# Computed substitutions in a 68-residue minibinder against 6-carboxy-5,6,7,8-tetrahydropterin synthase

The target is bacterial 6-carboxy-5,6,7,8-tetrahydropterin synthase.

Target sequence: MAPRTVHVVREMSFSAARSLPHVWGGRTGPHPYRVALTVAGEPDEKGIVVDWGVLDRLAAPVLGQLDGGDLVELLGTPSAEVIALWLVDQLEPVVPGLVSVQVWETDRASAVADVR

Starting binder sequence: LRIDLDEDVDFEDVEYNSSFEVYKIYLKDRDGKEYLVVVSKEDIDKDGAEALMRSRDGSELRRVRLRN

Co-folded model of the target and the binder:
């Protein structure tokens, strides 16, 4: 019998600035960025796929690389797509069962990067 | 606190991030190149704990071990 797998979603946020490459010394932000991690797993005997606190602690060093920083310096072109790809690549090795990372561009538009 | 690297680095500053409960450790090597190490509050005092290190421009990104 195949195990029953559930996707669980945990939202997080960070704040970061963007350098303006055509304006000497210019930058915008910091701005809030909304992120969601999707993890797959079989619920345990208590009905839990992953402890939210554990997930937060596993992700924190990766999110801490972005929070308070400058996304142009780190990523070059910090679109929601590029941010999502960077996050999924850094989180996959440390978050068991990670399926995807979602990053919002606006309240109604987002990018989802899947684990390869 | 020391970080296991191939080259010597100087400690510049430490910042605590309460949102993620991590320490951000700012380092500079002999050539003036800047690095950021991010480690969880729970791990900073543990010998051999892993932390994520990057150069300021993002061109280097790797896991490193902490030493006390």
């Amino acid at each position: 019998m195949a195990p029953r797998t559930v996707h669980v979603v945990r939202e997080m946020s960070f704040s970061a600035a963007r350098s303006l490459p055509h304006v000497w010394g210019g930058r915008t932000g910091p701005h809030p960025y909304r992120v969601a991690l999707t993890v797959a797993g079989e619920p345990d005997e208590k009905g839990i796929v992953v402890d939210w606190g554990v997930l937060d602690r596993l992700a924190a060093p990766v999110l801490g690389q972005l929070d308070g920083g400058d996304l142009v310096e780190l990523l070059g072109t910090p679109s929601a797509e590029v941010i999502a790809l960077w996050l999924v690549d850094q989180l996959e090795p440390v978050v068991p069962g990670l399926v995807s990372v979602q990053v919002w561009e606006t309240d109604r538009a987002s990018a989802v990067a899947d684990v390869r | 606190l020391r970080i296991d690297l191939d080259e010597d680095v100087d400690f510049e500053d430490v910042e605590y991030n309460s949102s993620f409960e991590v320490y951000k450790i700012y380092l500079k090597d002999r050539d003036g190149k800047e690095y950021l190490v991010v480690v969880s509050k729970e791990d900073i005092d543990k010998d051999g704990a892993e932390a994520l290190m990057r150069s300021r421009d993002g061109s280097e990104l790797r896991r490193v071990r902490l030493r006390n």

Every structure and every outcome described here was computed by a model, and none has been tested in the laboratory.

## The strand 5 edge, near Gln90 and Val94

Design 1 changed the starting binder, which was the first current lead, by Asp57→Glu and Arg63→Glu. The predicted outcome was a loss of binding to the target. In the lead, the side chain of Arg63, on strand 5, hydrogen-bonded to the backbone of the target's Gln90, while Asp57, in a loop, made only slight contact with the target's Glu73 and Leu74. The variant was not placed reliably, so its own contacts are unknown. Reversing the charge at position 63 may have cost the Gln90 bond, though the two substitutions were not separated. The starting binder remained the current lead.

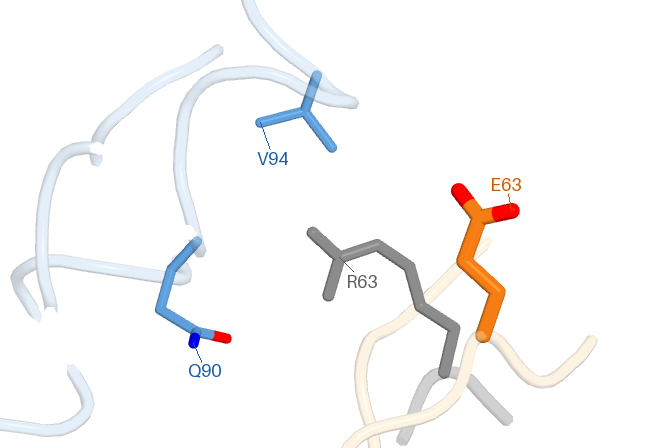
Arg63→Glu, with the old side chain in gray, the new one in orange and the target's Gln90 and Val94 in blue. Here and below, any dashes link polar atoms that lie close in one sampled model; the description keeps to bonds found in a majority of the models.

Design 2 carried Arg30→Lys and Arg63→His. It was predicted to be a stronger hit than the current lead. The side chain of His63 kept the hydrogen bond to the backbone of the target's Gln90 and also packed against the target's Val94. Position 30, in a loop, had no lasting target contact before or after. The added packing by the histidine ring is a plausible source of the gain. Both substitutions were carried forward in the new current lead.

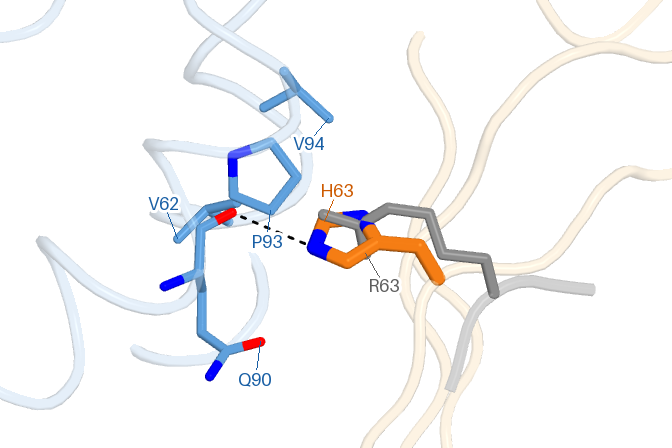
Arg63→His beside the target's Val62, Gln90, Pro93 and Val94.

## The leucines of strands 4 and 5

Design 3 combined Leu52→Ile with Leu61→Thr. The computed verdict was a severely impaired binder. Leu52, on strand 4, had packed against the target's Val62 and Gln65, and its backbone had hydrogen-bonded to Gln65. Leu61, on strand 5, had packed against the target's Trp86 and Gln90. No trustworthy placement was obtained for either replacement. Threonine is smaller and more polar than leucine, which probably suits the Trp86 surface less well, but the share of each substitution is unknown. The current lead was unchanged.

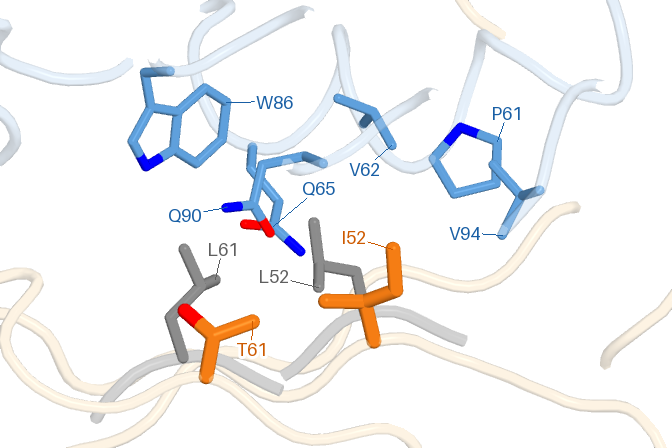
Leu52→Ile and Leu61→Thr, with the target's Pro61, Val62, Gln65, Trp86, Gln90 and Val94.

Design 4 introduced Val37→Ala, Glu50→Gln and Leu52→Asn. It was classified, by prediction, as strongly affinity-reducing. Val37, on strand 3, had touched the target's Gln65 only lightly, and Glu50, on strand 4, had done the same with Val94. Leu52 had the larger role, packing on Val62 and Gln65. Polar asparagine would be expected to replace that nonpolar packing poorly, but the three substitutions came together and the model gave no dependable pose. The current lead stood.

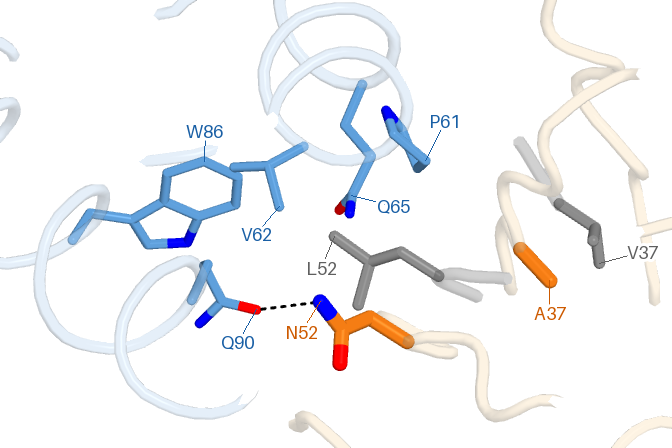
Val37→Ala and Leu52→Asn, with the target's Pro61, Val62, Gln65, Trp86 and Gln90.

Design 5 made one substitution, Ser18→Glu. The variant was predicted to lose affinity for the target. Ser18 sits in a loop and had no lasting contact with the target in the current lead, and the position of Glu18 could not be modelled with confidence. The contacts therefore do not explain the loss. The current lead kept Ser18.

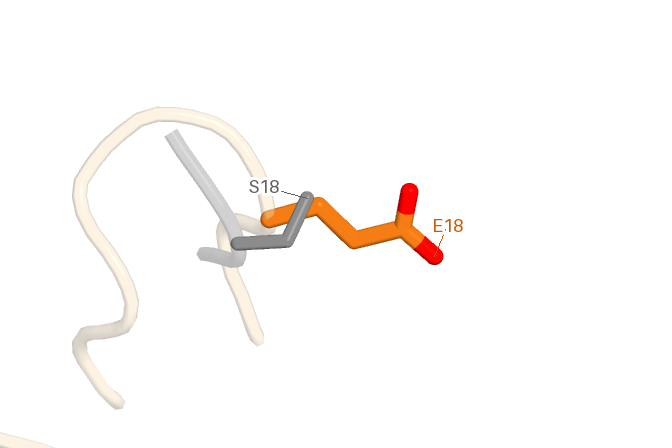
Ser18→Glu, with no target residue close enough to be drawn.

## The face toward Ala60 and Gln65

Design 6 brought together Val22→Tyr, Arg56→Lys and Leu61→Phe. With these introduced, the binder was predicted to become a much weaker one. Val22, on strand 2, had packed on the target's Ala60; Arg56, in a loop, had formed a salt bridge with the target's Glu73; and Leu61 had packed on Trp86 and Gln90. The new contacts could not be assigned. Tyrosine is much larger than valine and may have crowded the Ala60 contact, but nothing here isolates its effect. The current lead did not change.

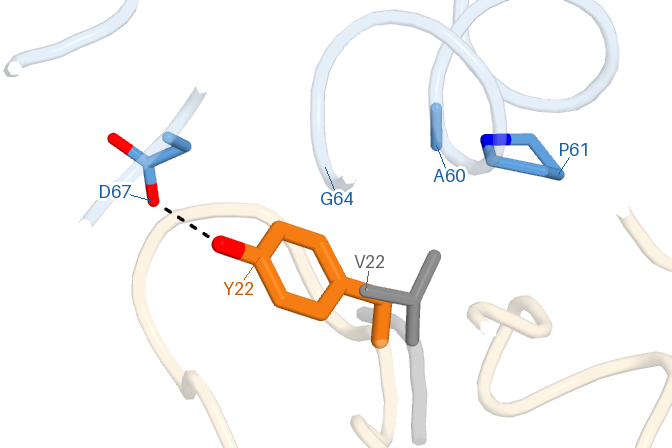
Val22→Tyr, with the target's Ala60, Pro61, Gly64 and Asp67.

Design 7 paired Phe20→His with Leu36→His. The predicted outcome was a large loss of binding to the target. Phe20, in a loop, had packed against the target's Phe14, Ala60, Leu63 and Asp67. Leu36, on strand 3, had packed on Gln65 and hydrogen-bonded to it through its backbone. The modelled pose was too uncertain to show what replaced these contacts. Histidine is more polar than phenylalanine and may fit the largely nonpolar pocket less well, though either substitution could have contributed. The current lead was retained.

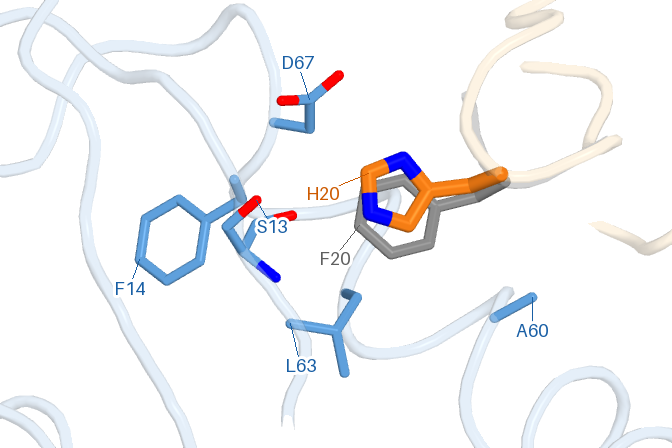
Phe20→His, laid onto the earlier design's pose, with the target's Ser13, Phe14, Ala60, Leu63 and Asp67.

Design 8 tested Leu36→Asn alone. It was predicted to be a far stronger hit than the current lead. Asn36 formed a hydrogen bond to the target's Gln65, where Leu36 had packed and bonded through its backbone. Pairing a polar side chain with polar Gln65 may account for part of the gain. The contacts do not explain its size, because bonds from Lys24 to Asp67 and from Arg54 to Gln65 disappeared, as did the salt bridge between Arg56 and Glu73. Asn36 was carried forward in the new current lead.

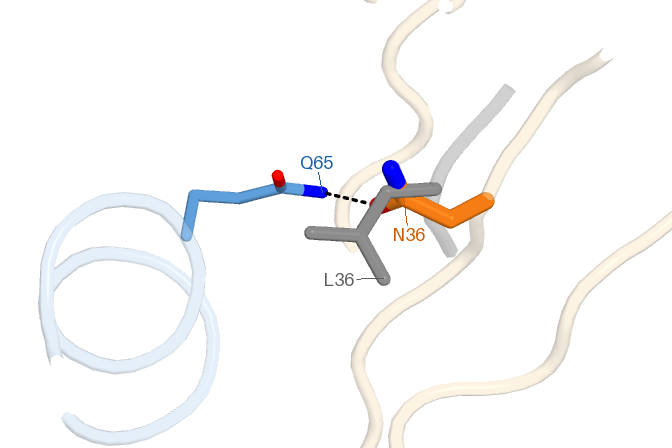
Leu36→Asn beside the target's Gln65.

Design 9 joined Lys24→Ala, Asn36→Val and Glu42→Asp. The computed verdict was a severely impaired binder. In the current lead, Lys24, on strand 2, lightly touched the target's Gly64 and Gln65; Asn36 hydrogen-bonded to Gln65; and Glu42, in a loop, packed on the target's Arg57 and formed a salt bridge with it. No reliable pose followed the changes. A valine side chain cannot hydrogen-bond to Gln65, a likely handicap, but the loss cannot be assigned to one position. The current lead was kept.

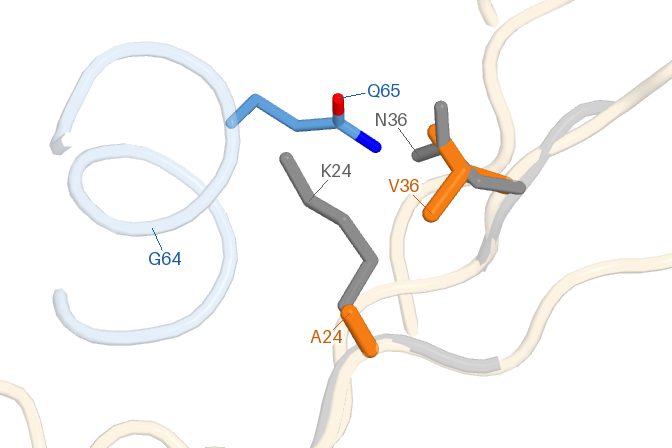
Lys24→Ala and Asn36→Val, laid onto the earlier design's pose, with the target's Gly64 and Gln65.

## From Arg57 to Leu74

Design 10 held Ser40→Glu alone. It was classified, by prediction, as strongly affinity-reducing. Ser40, on strand 3, had made slight contact with the target's Arg57 and Pro61. A negative charge near Arg57 might have seemed favorable, so charge does not account for the result. The greater bulk of glutamate may have been the difficulty, but the variant's placement was too uncertain to confirm this. The current lead retained Ser40.

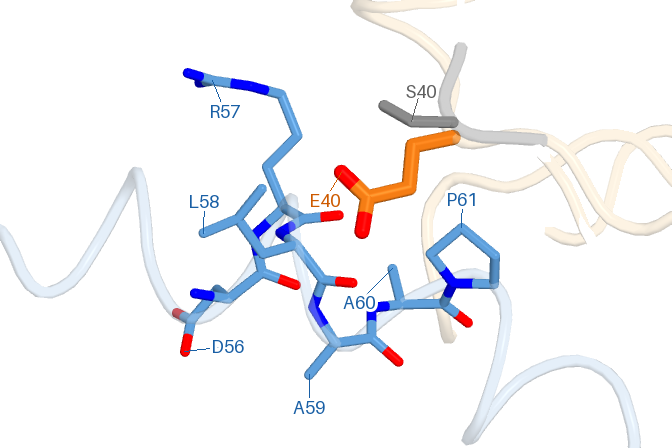
Ser40→Glu, laid onto the earlier design's pose, with the target's Asp56, Arg57, Leu58, Ala59, Ala60 and Pro61.

Design 11 carried the single substitution Phe20→Thr. The variant was predicted to lose much of its affinity for the target. Phe20 had packed on the target's Phe14, Ala60, Leu63 and Asp67, and no confident contacts could be given for Thr20. Threonine is small and has no aromatic ring, so it probably could not fill the same space. Because nothing else was altered, the predicted loss belongs to this position. The current lead was unaffected.

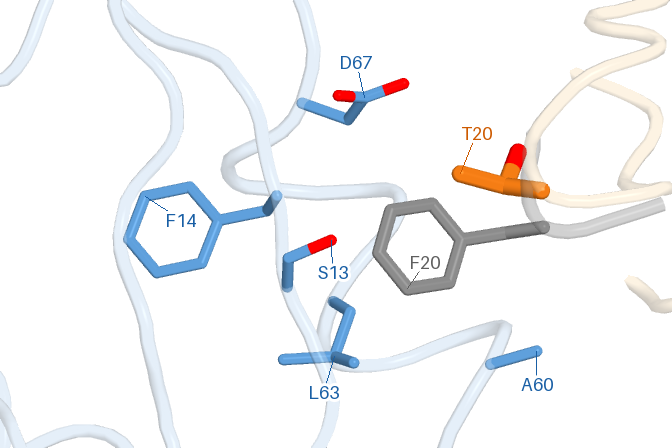
Phe20→Thr, with the target's Ser13, Phe14, Ala60, Leu63 and Asp67.

Design 12 combined Val38→Leu, Glu42→Arg and Leu61→Trp. Once these were introduced, the binder was predicted to become much weaker. Val38, on strand 3, had packed on the target's Pro61, Gly64 and Gln65; Glu42 had paired with Arg57; and Leu61 had packed on Trp86 and Gln90. The model did not settle on a new arrangement. Arg42 would put like charges together at Arg57, a probable cost, but the other two substitutions may also have mattered. The current lead stayed in place.

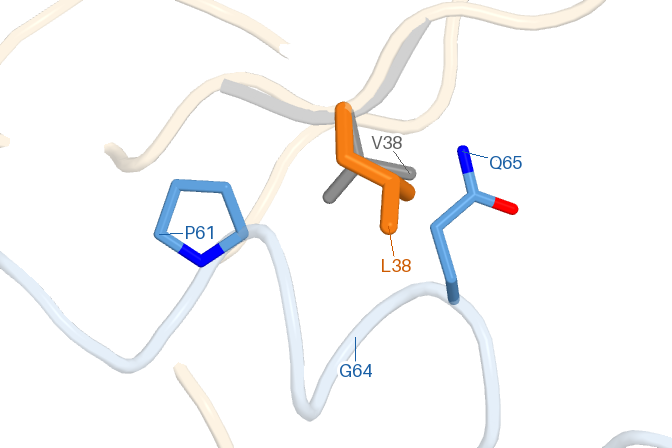
Val38→Leu, laid onto the earlier design's pose, with the target's Pro61, Gly64 and Gln65.

Design 13 changed two residues of strand 4, Glu50→Gln and Arg54→Val. The predicted outcome was a large loss of binding to the target. Glu50 had only light contact with the target's Pro61 and Val94, whereas Arg54 packed on Gln65 and Leu74. Valine is much shorter than arginine and may not have reached that surface. The pose was unreliable and the two effects were not separated. The current lead was not replaced.

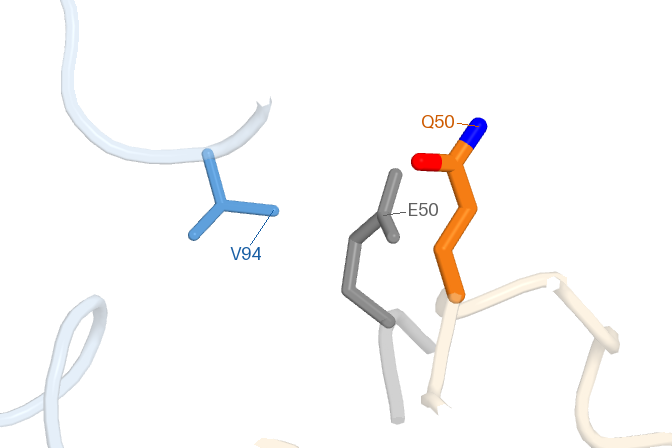
Glu50→Gln, laid onto the earlier design's pose, with the target's Val94.

Design 14 placed asparagine at two positions, Glu42→Asn and Leu52→Asn. It was predicted to be a far weaker hit than the current lead. Glu42 had packed on and formed a salt bridge with the target's Arg57; Leu52 had packed on Pro61, Val62 and Gln65, with a backbone hydrogen bond to Gln65. Neutral asparagine cannot form the salt bridge, which may explain part of the loss, while Asn52 may account for the rest. No dependable new contacts were seen. The current lead remained.

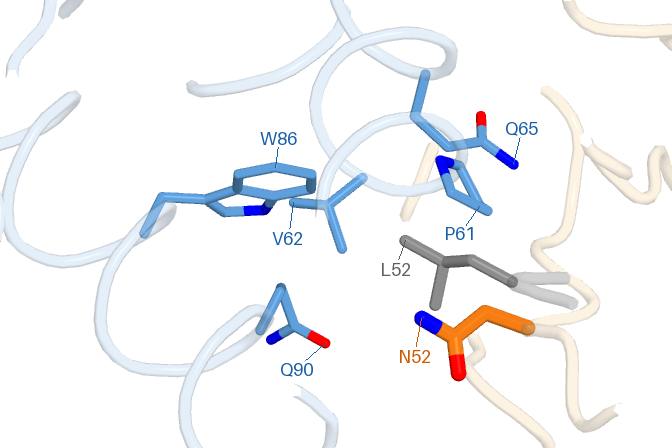
Leu52→Asn, laid onto the earlier design's pose, with the target's Pro61, Val62, Gln65, Trp86 and Gln90.

Design 15 added Asp43→Glu to Ser40→Glu. The computed verdict was a severely impaired binder. Ser40 and Asp43, the latter in a loop, had each touched the target's Arg57 lightly, and Ser40 had also met Pro61. Asp43→Glu preserves charge and adds length, so its effect is unclear. Ser40→Glu had already been predicted to be very costly by itself, which may be enough to explain the result. The current lead was unchanged.

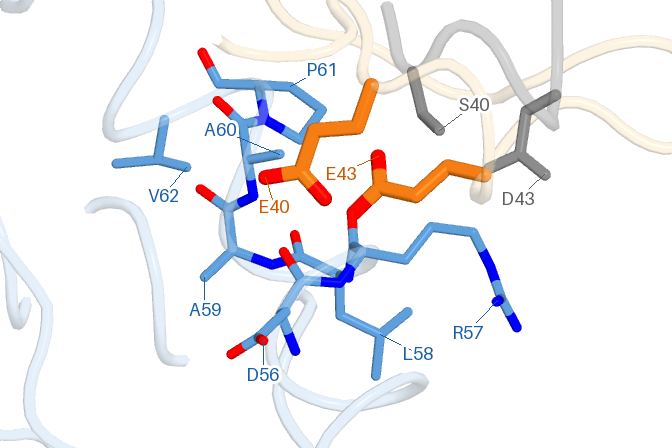
Ser40→Glu and Asp43→Glu, laid onto the earlier design's pose, with the target's Asp56 to Val62.

## Across Pro61, Ala60 and Pro93

Design 16 carried Glu21→Phe, Glu50→Pro and His63→Trp. It was classified, by prediction, as affinity-enhancing. Trp63 packed on the target's Pro61, Val62, Pro93 and Val94, against only the latter two for His63, and its side chain kept the hydrogen bond to the backbone of Gln90. Position 21, on strand 2, had no lasting target contact before or after, and Pro50 gave up the light contacts of Glu50. The larger aromatic surface of tryptophan is the likeliest contributor, although the trio was not separated. All three substitutions were carried forward in the new current lead.

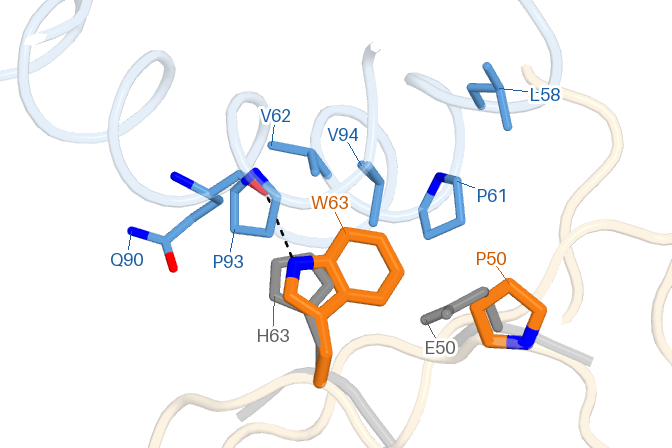
His63→Trp and Glu50→Pro, with the target's Leu58, Pro61, Val62, Gln90, Pro93 and Val94.

Design 17 introduced Val22→Arg and Arg54→Glu. The variant was predicted to lose much of its affinity for the target. Val22 had packed on the target's Ala60, and Arg54 on Leu74. Neither new side chain could be placed with confidence. Arginine is large and charged, a doubtful match for the small, nonpolar Ala60, but the change at position 54 may have contributed too. The current lead held.

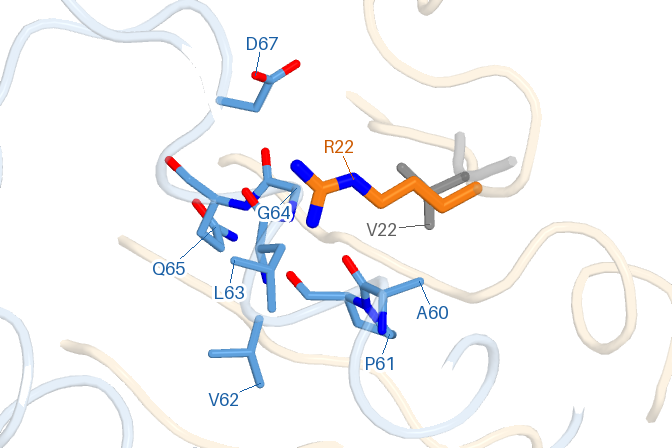
Val22→Arg, laid onto the earlier design's pose, with the target's Ala60 to Gln65 and Asp67.

Design 18 put glutamate at two positions, Lys24→Glu and Val38→Glu. With both introduced, the binder was predicted to become much weaker. Lys24 had only brushed the target's Gly64 and Gln65, while Val38 packed on Pro61, Gly64 and Gln65. A charged side chain would be expected to pack poorly on Pro61, so Glu38 may have been the greater burden, but the pair was not divided. The new pose was unreliable. The current lead was kept.

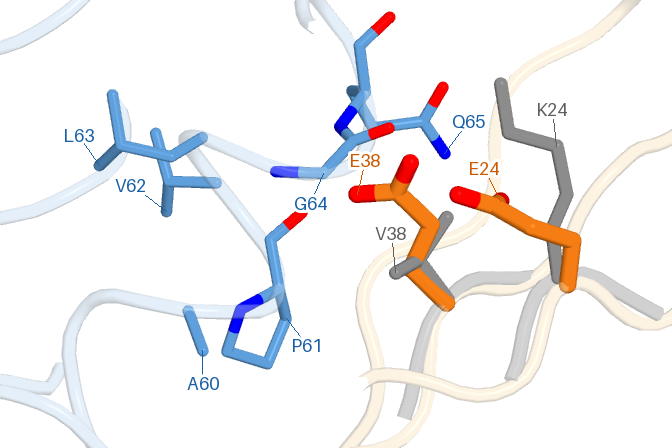
Lys24→Glu and Val38→Glu, laid onto the earlier design's pose, with the target's Ala60 to Gln65.

Design 19 contained Phe20→Pro alone. The predicted outcome was a large loss of binding to the target. Phe20 had packed on the target's Phe14, Leu63 and Asp67, whereas Pro20 had no lasting target contact. The hydrogen bond from Asn17, on strand 1, to Asp67 also vanished. Arg54 gained a bond to Gln65 and Asp43 packed on Arg57, but Lys46 came close to Arg57, which has the same charge. Loss of the aromatic side chain probably outweighed these gains. The current lead was not displaced.

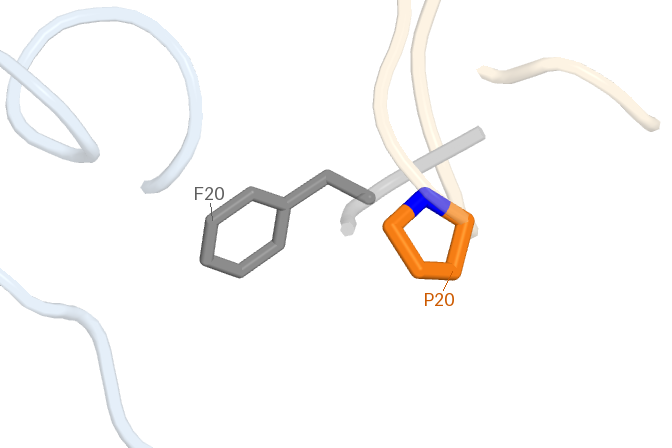
Phe20→Pro, with the old binder laid onto the new pose and no target residue close enough to be drawn.

The best design overall was therefore Design 16, which was predicted to bind far better than the starting binder. It differs from that binder by Glu21→Phe, Arg30→Lys, Leu36→Asn, Glu50→Pro and Arg63→Trp.

Final binder sequence: LRIDLDEDVDFEDVEYNSSFFVYKIYLKDKDGKEYNVVVSKEDIDKDGAPALMRSRDGSELRWVRLRN

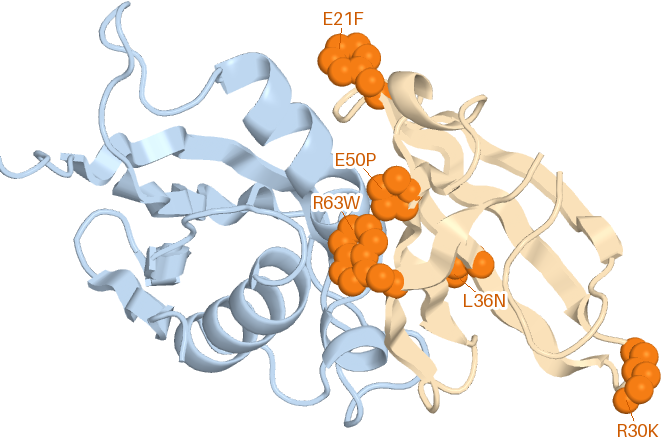
The whole final complex, with the target in pale blue, the binder in pale orange and the side chains that differ from the start as orange spheres.

## What this target wants from a binder

The predictions favor an aromatic anchor at position 20, where phenylalanine meets the target's Phe14, Leu63 and Asp67. Threonine and proline were each very costly there on their own, and histidine fared no better in company. At position 63 they favor an aromatic side chain that also bonds to the backbone of Gln90: histidine and then tryptophan accompanied gains, while glutamate accompanied a loss.

Position 36 favors asparagine, which can hydrogen-bond to Gln65; this was the clearest single gain. Position 40 favors a small serine, since glutamate alone was predicted to be very harmful despite the nearby Arg57. Glu42 appears to be the better partner for Arg57, as aspartate, asparagine and arginine all appeared in much weaker designs.

The predictions also favor keeping the nonpolar residues Val22, Val38, Leu52 and Leu61, and the long Arg54 beside Leu74. Every replacement tried at these positions came with others, so the individual costs remain uncertain. Larger side chains were no remedy at positions 22, 38 or 61. Position 50 looks more tolerant, since proline was part of a gain. Ser18 is best left alone, although its contacts do not show why.